Side-chain replacements in a minibinder for an FAD dependent oxidoreductase domain

The target was an FAD dependent oxidoreductase domain-containing protein from Pseudomonadota.

Target sequence: MPCVLEVDNLINAAGLGAVALTRNWQWLPASQKPQQWYARGVYFSYSGQHSFRQLVYPLPEPGGLGVHLTLDLAGQIRFGPDLEWIEREDYSVQLERKAAFVDAIRRWWPRLNPEKLQPAYAGIRPKLAGPDSGFRDFRIDGPPQHGVAGLVNLFGIESPGLTACLAIADEVAERLR

Starting binder, the first template: KIILIIHQAYNDDDGKGRGEKVSLLALDEDRKEIYKSSRTVSSASEIPDAIQELLQELAKKFRR

Backbone model:
Amino acid sequence: MPCVLEVDNLINAAGLGAVALTRNWQWLPASQKPQQWYARGVYFSYSGQHSFRQLVYPLPEPGGLGVHLTLDLAGQIRFGPDLEWIEREDYSVQLERKAAFVDAIRRWWPRLNPEKLQPAYAGIRPKLAGPDSGFRDFRIDGPPQHGVAGLVNLFGIESPGLTACLAIADEVAERLR
Amino acid sequence: KIILIIHQAYNDDDGKGRGEKVSLLALDEDRKEIYKSSRTVSSASEIPDAIQELLQELAKKFRR
Repeated sequence: MPCVLEVDNLINAAGLGAVALTRNWQWLPASQKPQQWYARGVYFSYSGQHSFRQLVYPLPEPGGLGVHLTLDLAGQIRFGPDLEWIEREDYSVQLERKAAFVDAIRRWWPRLNPEKLQPAYAGIRPKLAGPDSGFRDFRIDGPPQHGVAGLVNLFGIESPGLTACLAIADEVAERLR
Repeated sequence: KIILIIHQAYNDDDGKGRGEKVSLLALDEDRKEIYKSSRTVSSASEIPDAIQELLQELAKKFRR
């Protein structure tokens, strides 16, 4: 059965879906619905033997892939992330990315065994600026920005840490006052 | 008074990148949780429909 629910405050923190949520909101002006781009970062794990005990952040090269080496608590290596702008959500790890990772890693670790690189996962970040537009920070849009009482939209929020989450909550509370 | 929060979380940190989890959280005026539920979605385009389902579930809970 359809129901009507009346709420006093709505906080939209849906991440990648935050913009999509607003598309059906006829009461929110179109000028307040930003464009969102997708930036994919993929990671590979390494099952081979290694002697690394420290993180490695190679200096970026022009046009090159700056793959980081990180270690989990068990000492296992994870390589990544890269950055790729994509047109739609696609969490796949393409074979072409593995070859690029191998090339980038072998510039400083020639003994890498490529057969021990395994796809780990892909994350997608919501961006408020495209690849040609430079950097744009996340947005916290409250009534002063869009004129809708009780609504806060958080656009472009990736995955903030615990401390950033608390600061965002304080900002949201102030904008709802 | 109801404060409604829609937020995203990753669904599975062991496998990573398995999909997205979207949650609906309802708080009362004292900021106490009165409802929390989630749906797993395979893309952000599914989030509006998933939230509509959660809102209908919440509204039924308060109709009594």

All structures and binding changes described here were computed by a model, and none was measured.

The Q8I mutant was predicted to bind about as well as the template. Binder Gln8, in the first strand, had paired its backbone with target Ala13 and hydrogen-bonded to the backbone of target Leu16. Ile8 lost these bonds but still packed against target Ala14 and made a backbone hydrogen bond to target Ser159, apparently an even exchange. The template was kept.

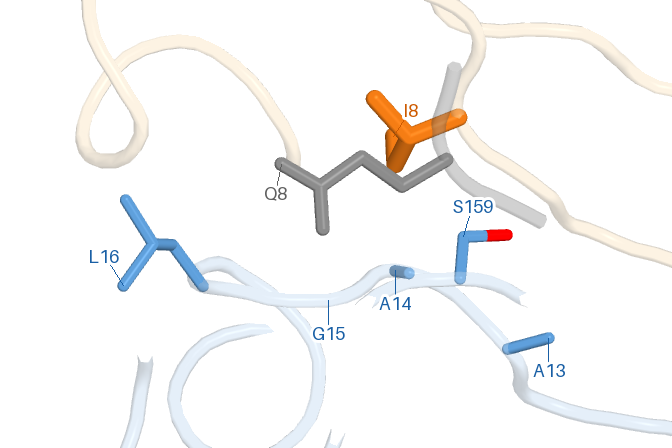
Q8I beside target Ala13 to Leu16 and Ser159, with the old side chain in gray, the new one in orange and target residues in blue. The close-ups each come from a single predicted structure, whose polar contacts are dashed; the text goes by what most predictions agree on, which may be fewer bonds.

I6L was predicted to impair binding. Binder Ile6 had packed against target Leu10 and Leu21 while its backbone paired with target Ile11, Ala13 and Ala14. With leucine, the model could not place the binder reliably. The two side chains are isomers, so shape may have mattered, including isoleucine's branch at the beta carbon, which suits a strand. Ile6 stayed.

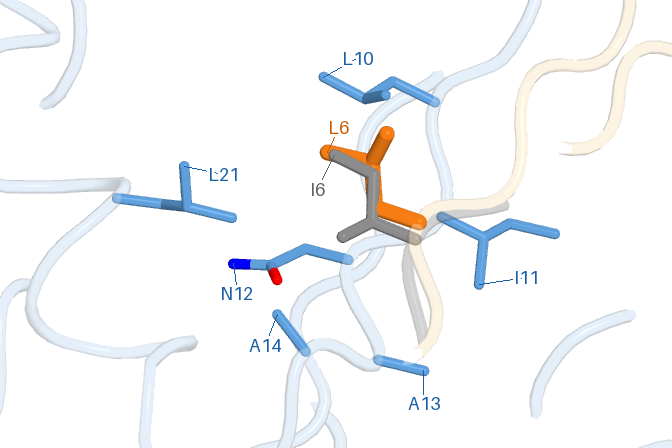
I6L with target Leu10 to Ala14 and Leu21.

L4W left predicted affinity essentially unchanged. Binder Leu4 had rested against target Val7 and paired with the backbone of target Asn9 and Ile11. In a shifted pose, Trp4 instead reached target Ile11, Ala13, Cys165, Ile168 and Val172. This new hydrophobic packing may have offset the lost strand bonds. The replacement was not adopted.

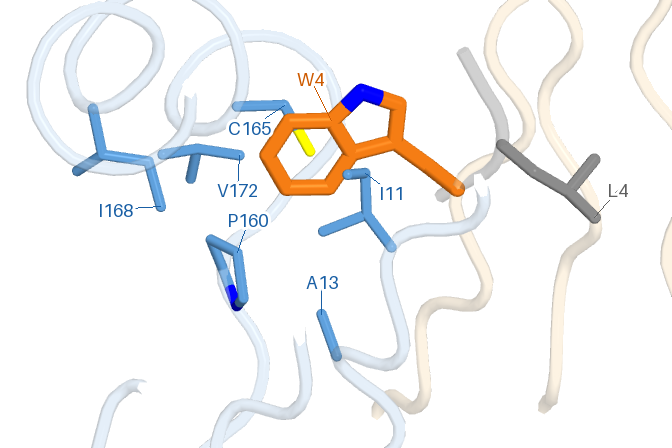
L4W with target Ile11, Ala13, Pro160, Cys165, Ile168 and Val172, the old binder overlaid on the new pose.

D13E was expected to enhance affinity. Binder Asp13, in the loop after the first strand, had no consistent partner. Glu13 formed a salt bridge with target Arg78 and packed against it and target Tyr121, suggesting that the extra methylene brought the charge within reach. The pose also moved, with binder Lys1 taking over from Ile2 in backbone pairing with target Asp8. This mutant became the template.

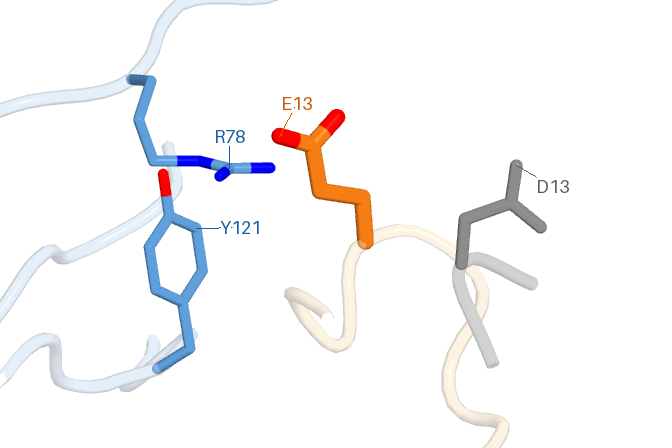
D13E with target Arg78 and Tyr121, the old binder overlaid on the new pose.

The mutant combining K1N, I2V and L25G was a poorer predicted binder. Binder Asn1 only leaned on target Asp8, whereas Lys1 had paired with the backbone of target Asp8 and Asn9. Binder Val2 now engaged target Val7 and Asp8. Binder position 25 had no regular target contact before or after, although glycine could have loosened the second strand. The cost could not be assigned to one replacement, and none was kept.

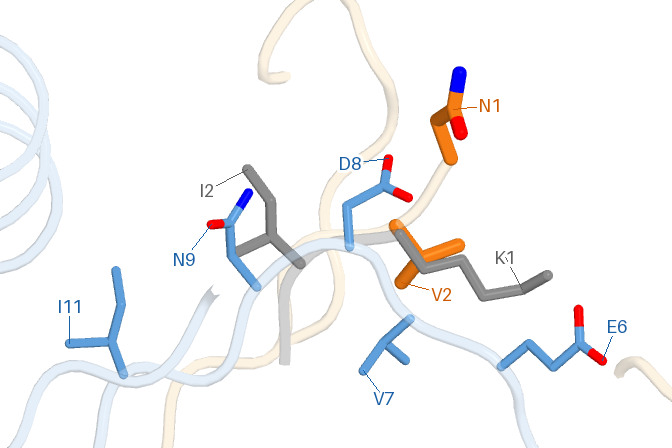
K1N and I2V with target Glu6 to Asn9 and Ile11.

D12P was predicted to impair binding. Binder Asp12 had only grazed target Ala120, and Pro12 found no lasting partner. The pose shifted, returning the backbone pairing with target Asp8 from binder Lys1 to Ile2. Proline restricts a loop's shape, but the contacts did not clearly explain the decline. The template remained the D13E mutant.

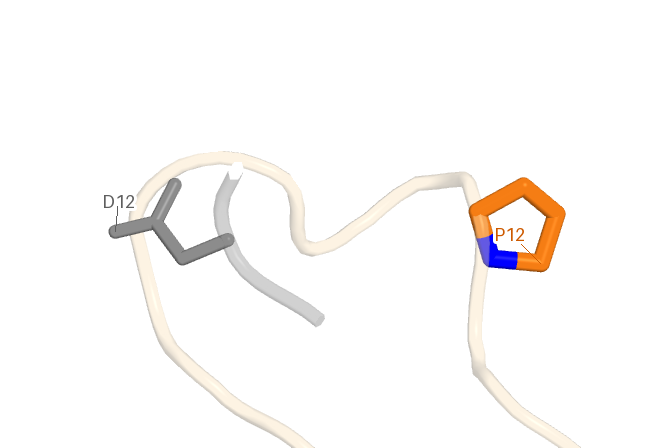
D12P, with the old binder overlaid on the new pose and no target residue near enough to draw.

Together, K1Y, A59M and R63V were expected to reduce affinity. Binder Tyr1 kept the backbone bonds of Lys1 and added packing on target Leu5. At the other end of the binder, Met59 extended its contact from target Cys3 to Val4, and Val63 settled against target Cys3. However, binder Glu13 lost target Arg78 and Tyr121, which may have outweighed these gains. The set was dropped.

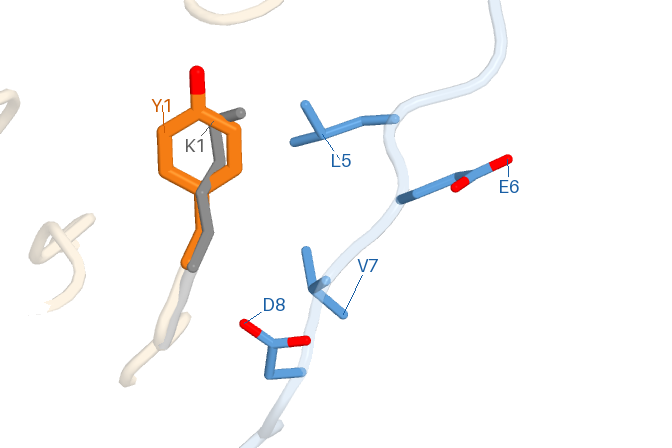
K1Y with target Leu5 to Asp8.

The combination of D12P, E20Q and Q56P was predicted to improve binding. Binder Glu20, in the second strand, had hydrogen-bonded to target Tyr91 but lay near the like charge of target Glu89. Neutral Gln20 hydrogen-bonded to both. In the shifted pose, binder Pro12 packed on target Tyr121, and binder Pro56, in the helix, brushed target Cys3. Relief of charge repulsion was a plausible cause, especially as D12P alone had been unfavorable, but E20Q was not tested separately. All three replacements entered the template.

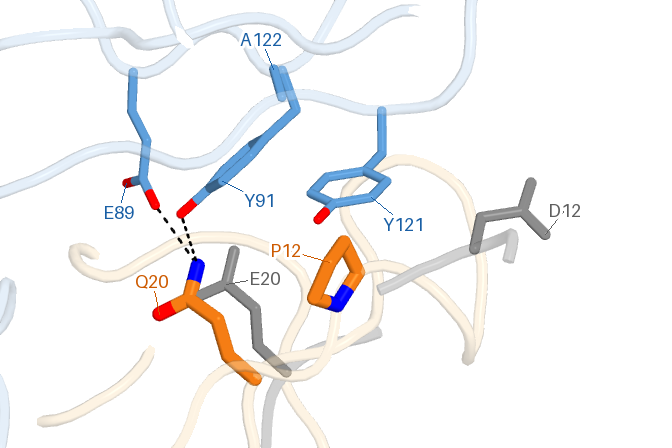
E20Q and D12P with target Glu89, Tyr91, Tyr121 and Ala122.

Q8L made no appreciable difference to predicted binding. Like Gln8 in this template, binder Leu8 packed on target Ala14 and made a backbone hydrogen bond to target Ser159, though it lost the pairing with target Ala13. As with Q8I, the glutamine amide appeared dispensable. The template did not change.

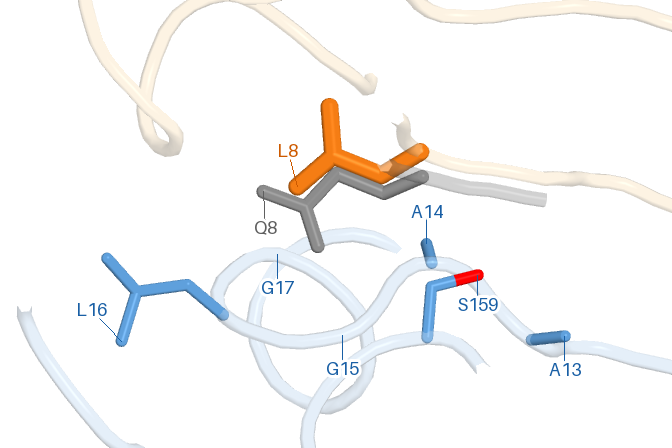
Q8L with target Ala13 to Gly17 and Ser159.

Predicted affinity also held steady with P48G. Binder Pro48, early in the helix, had packed against target Ala20 and Leu21, whereas Gly48 made only slight contact with Leu21. That packing therefore seemed to contribute little. Pro48 was retained.

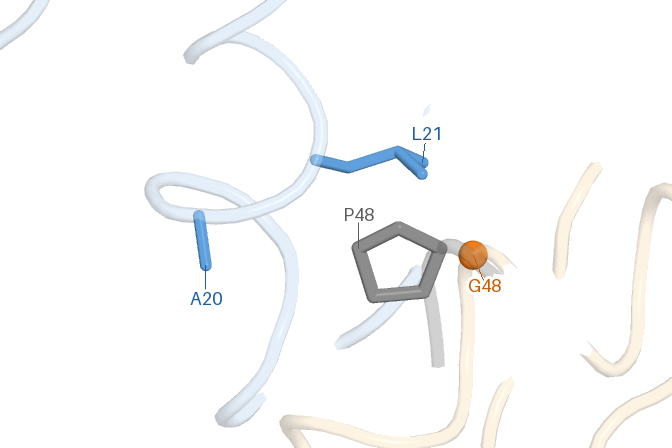
P48G with target Ala20 and Leu21.

The mutant carrying I6V, I51A and F62Q was a poorer predicted binder. As the pose shifted, binder Val6 lost the strand pairing and the packing on target Leu10 and Leu21, leaving faint contacts around target Ala13 and Ala14. Binder Ala51 scarcely reached target Leu21, which Ile51 had covered, while binder Gln62 still lay against target Leu5. Shrinking both side chains that met Leu21 may have been responsible, though their effects were not separated. The replacements were discarded.

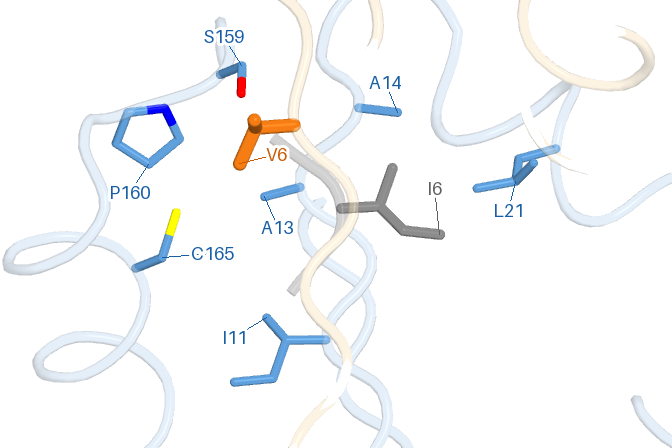
I6V with target Ile11, Ala13, Ala14, Leu21, Ser159, Pro160 and Cys165.

I6T was expected to reduce affinity. The pose moved, and binder Thr6 only skimmed target Ala13, Ala14 and Ser159, without the packing or backbone pairing of Ile6. Threonine is beta-branched but smaller and polar. Taken with the leucine and valine mutants, this suggested that the site needed isoleucine's nonpolar bulk as well as its branching. Ile6 again stayed.

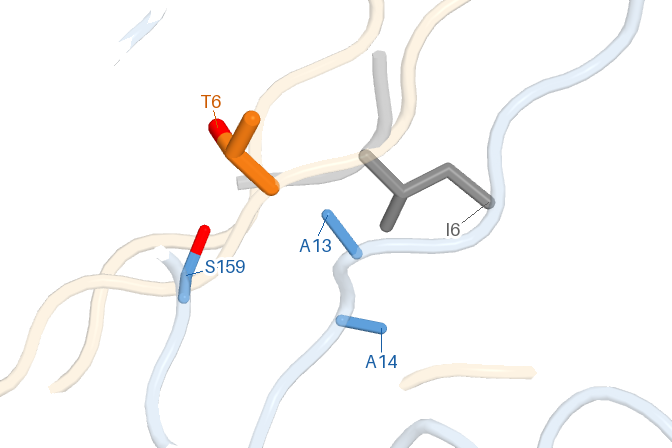
I6T with target Ala13, Ala14 and Ser159, the old binder overlaid on the new pose.

L4A was predicted to impair binding severely. In this template, binder Leu4 packed on target Val7 and Leu10 and paired with target Asn9 and Ile11. Ala4 kept only a glancing contact with Ile11 in a displaced pose. Since tryptophan had been tolerated earlier, a sizeable hydrophobic side chain seemed necessary here, perhaps to hold the strand where its backbone could bond. The template was kept.

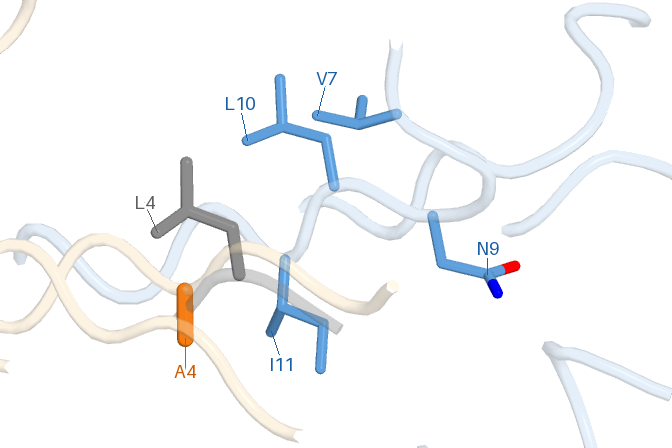
L4A with target Val7, Asn9, Leu10 and Ile11.

L4G, L25P and A44R together gave a far poorer predicted binder, and no dependable pose emerged. Glycine removed the binder's Leu4 side chain, and proline entered its second strand, where it could disrupt backbone bonding. Bulky arginine replaced binder Ala44, which had fitted against target Leu16 and made a backbone hydrogen bond to target Glu89. The result agreed with L4A, but any of the three could have contributed. None was carried forward.

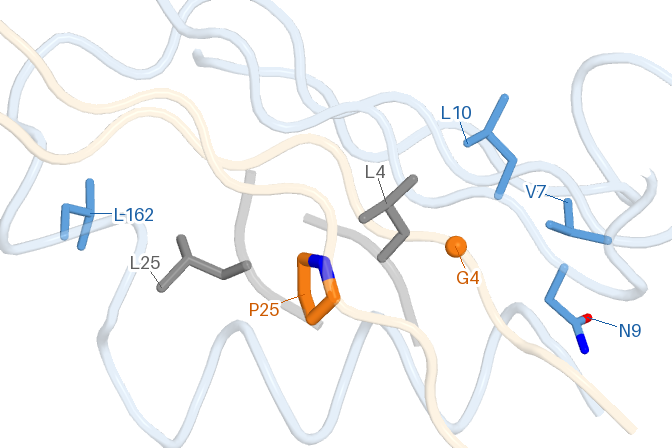
L4G and L25P with target Val7, Asn9, Leu10 and Leu162.

R31A was expected to leave affinity about the same. Binder Arg31, in a loop, had formed a salt bridge with target Asp170, whereas Ala31 made only marginal contact with target Leu166 and Asp170. The bridge apparently added little, as is common for ion pairs that compete with water. Arg31 remained in the template.

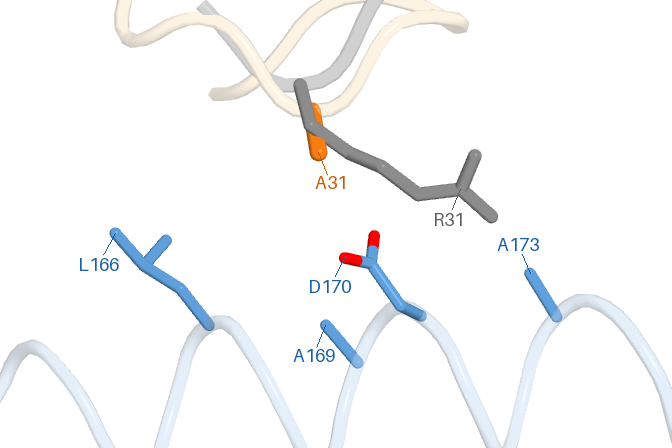
R31A with target Leu166, Ala169, Asp170 and Ala173.

Combining Q8L, R18K and Y35F was predicted to impair binding. Binder Leu8 kept its contacts with target Ala13 and Ala14 but lost the bond to target Ser159. Binder positions 18 and 35 had no persistent target contact in either form. A hydrogen bond from binder Ser43 to target Glu89 disappeared, but that had also happened, without penalty, with Q8L alone. The contacts offered no clear explanation, and the mutant was set aside.

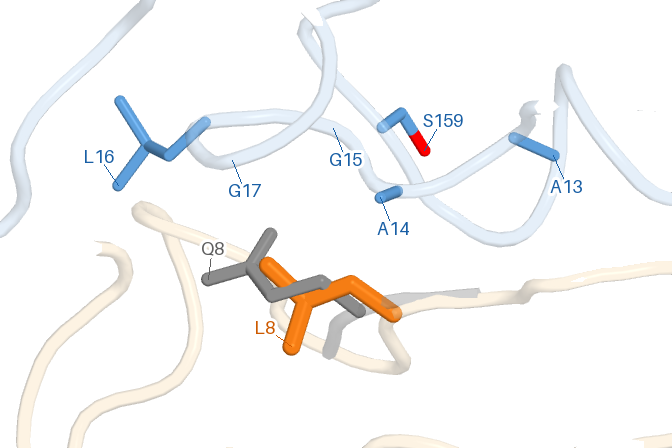
Q8L with target Ala13 to Gly17 and Ser159.

The mutant with Q8L, A9D and P48G was a better predicted binder. Binder Leu8 held target Ala13 and Ala14, while binder Asp9 and Gly48 had no stable target contacts. The gains lay in the loop after the first strand: binder Tyr10 moved its hydrogen bond from the backbone of target Ala122 to that of Ile124, binder Asn11 packed on target Pro160, and binder Pro12 met target Gly123. Q8L and P48G had each been neutral on this template, so either A9D or the combination may have reshaped the loop. All three were kept.

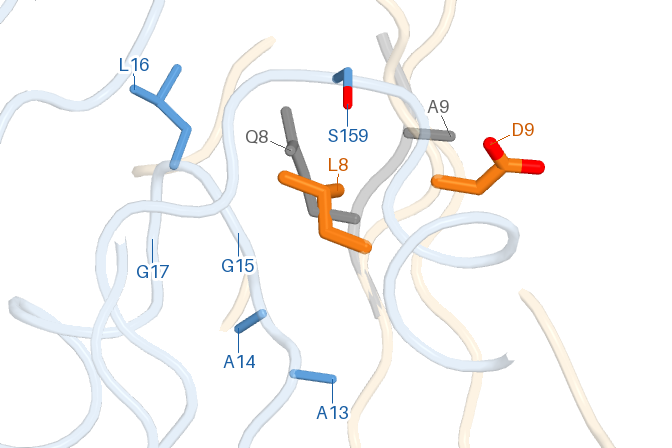
Q8L and A9D with target Ala13 to Gly17 and Ser159.

This mutant was the best design overall. It carried Q8L, A9D, D12P, D13E, E20Q, P48G and Q56P, had a confidently modelled interface, and was predicted to bind far better than the starting design.

Final sequence: KIILIIHLDYNPEDGKGRGQKVSLLALDEDRKEIYKSSRTVSSASEIGDAIQELLPELAKKFRR

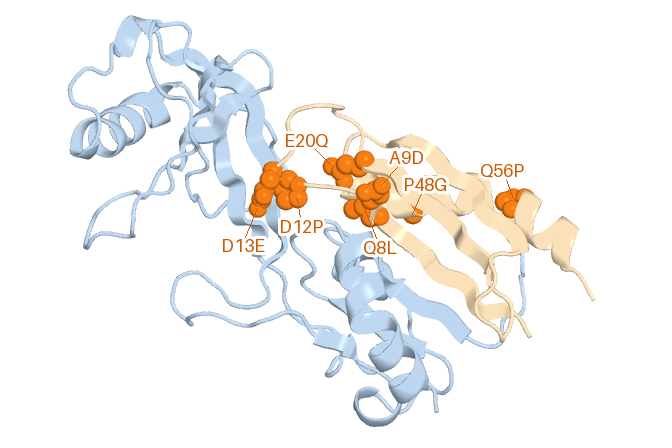
The final complex, with the target in pale blue, the binder in pale orange and the side chains changed from the start as orange spheres.

Overall, the predictions favored a binder whose first strand paired along target Asp8 to Ala14, secured by hydrophobic side chains. Binder position 4 needed a large nonpolar residue, such as leucine against target Val7 and Leu10. Position 6 did best with isoleucine against target Leu10 and Leu21. The binder's helix added nonpolar cover, with Ala44 on target Leu16, Ile51 on target Leu21, and Leu55 and Leu58 on target Leu5.

Around this core, the predictions favored glutamate over aspartate at binder position 13, which reached target Arg78 at first and target Arg125 in the final model. A neutral hydrogen-bonding residue at binder position 20 appeared to suit target Glu89 and Tyr91, although that evidence came from a combined mutant, as did the support for binder Asp9 and Pro12. Binder positions 8, 31 and 48 tolerated the single replacements tried. The predictions argued against a small residue at binder position 4, any of the tested substitutes for Ile6 and, more tentatively, an acidic side chain beside target Glu89.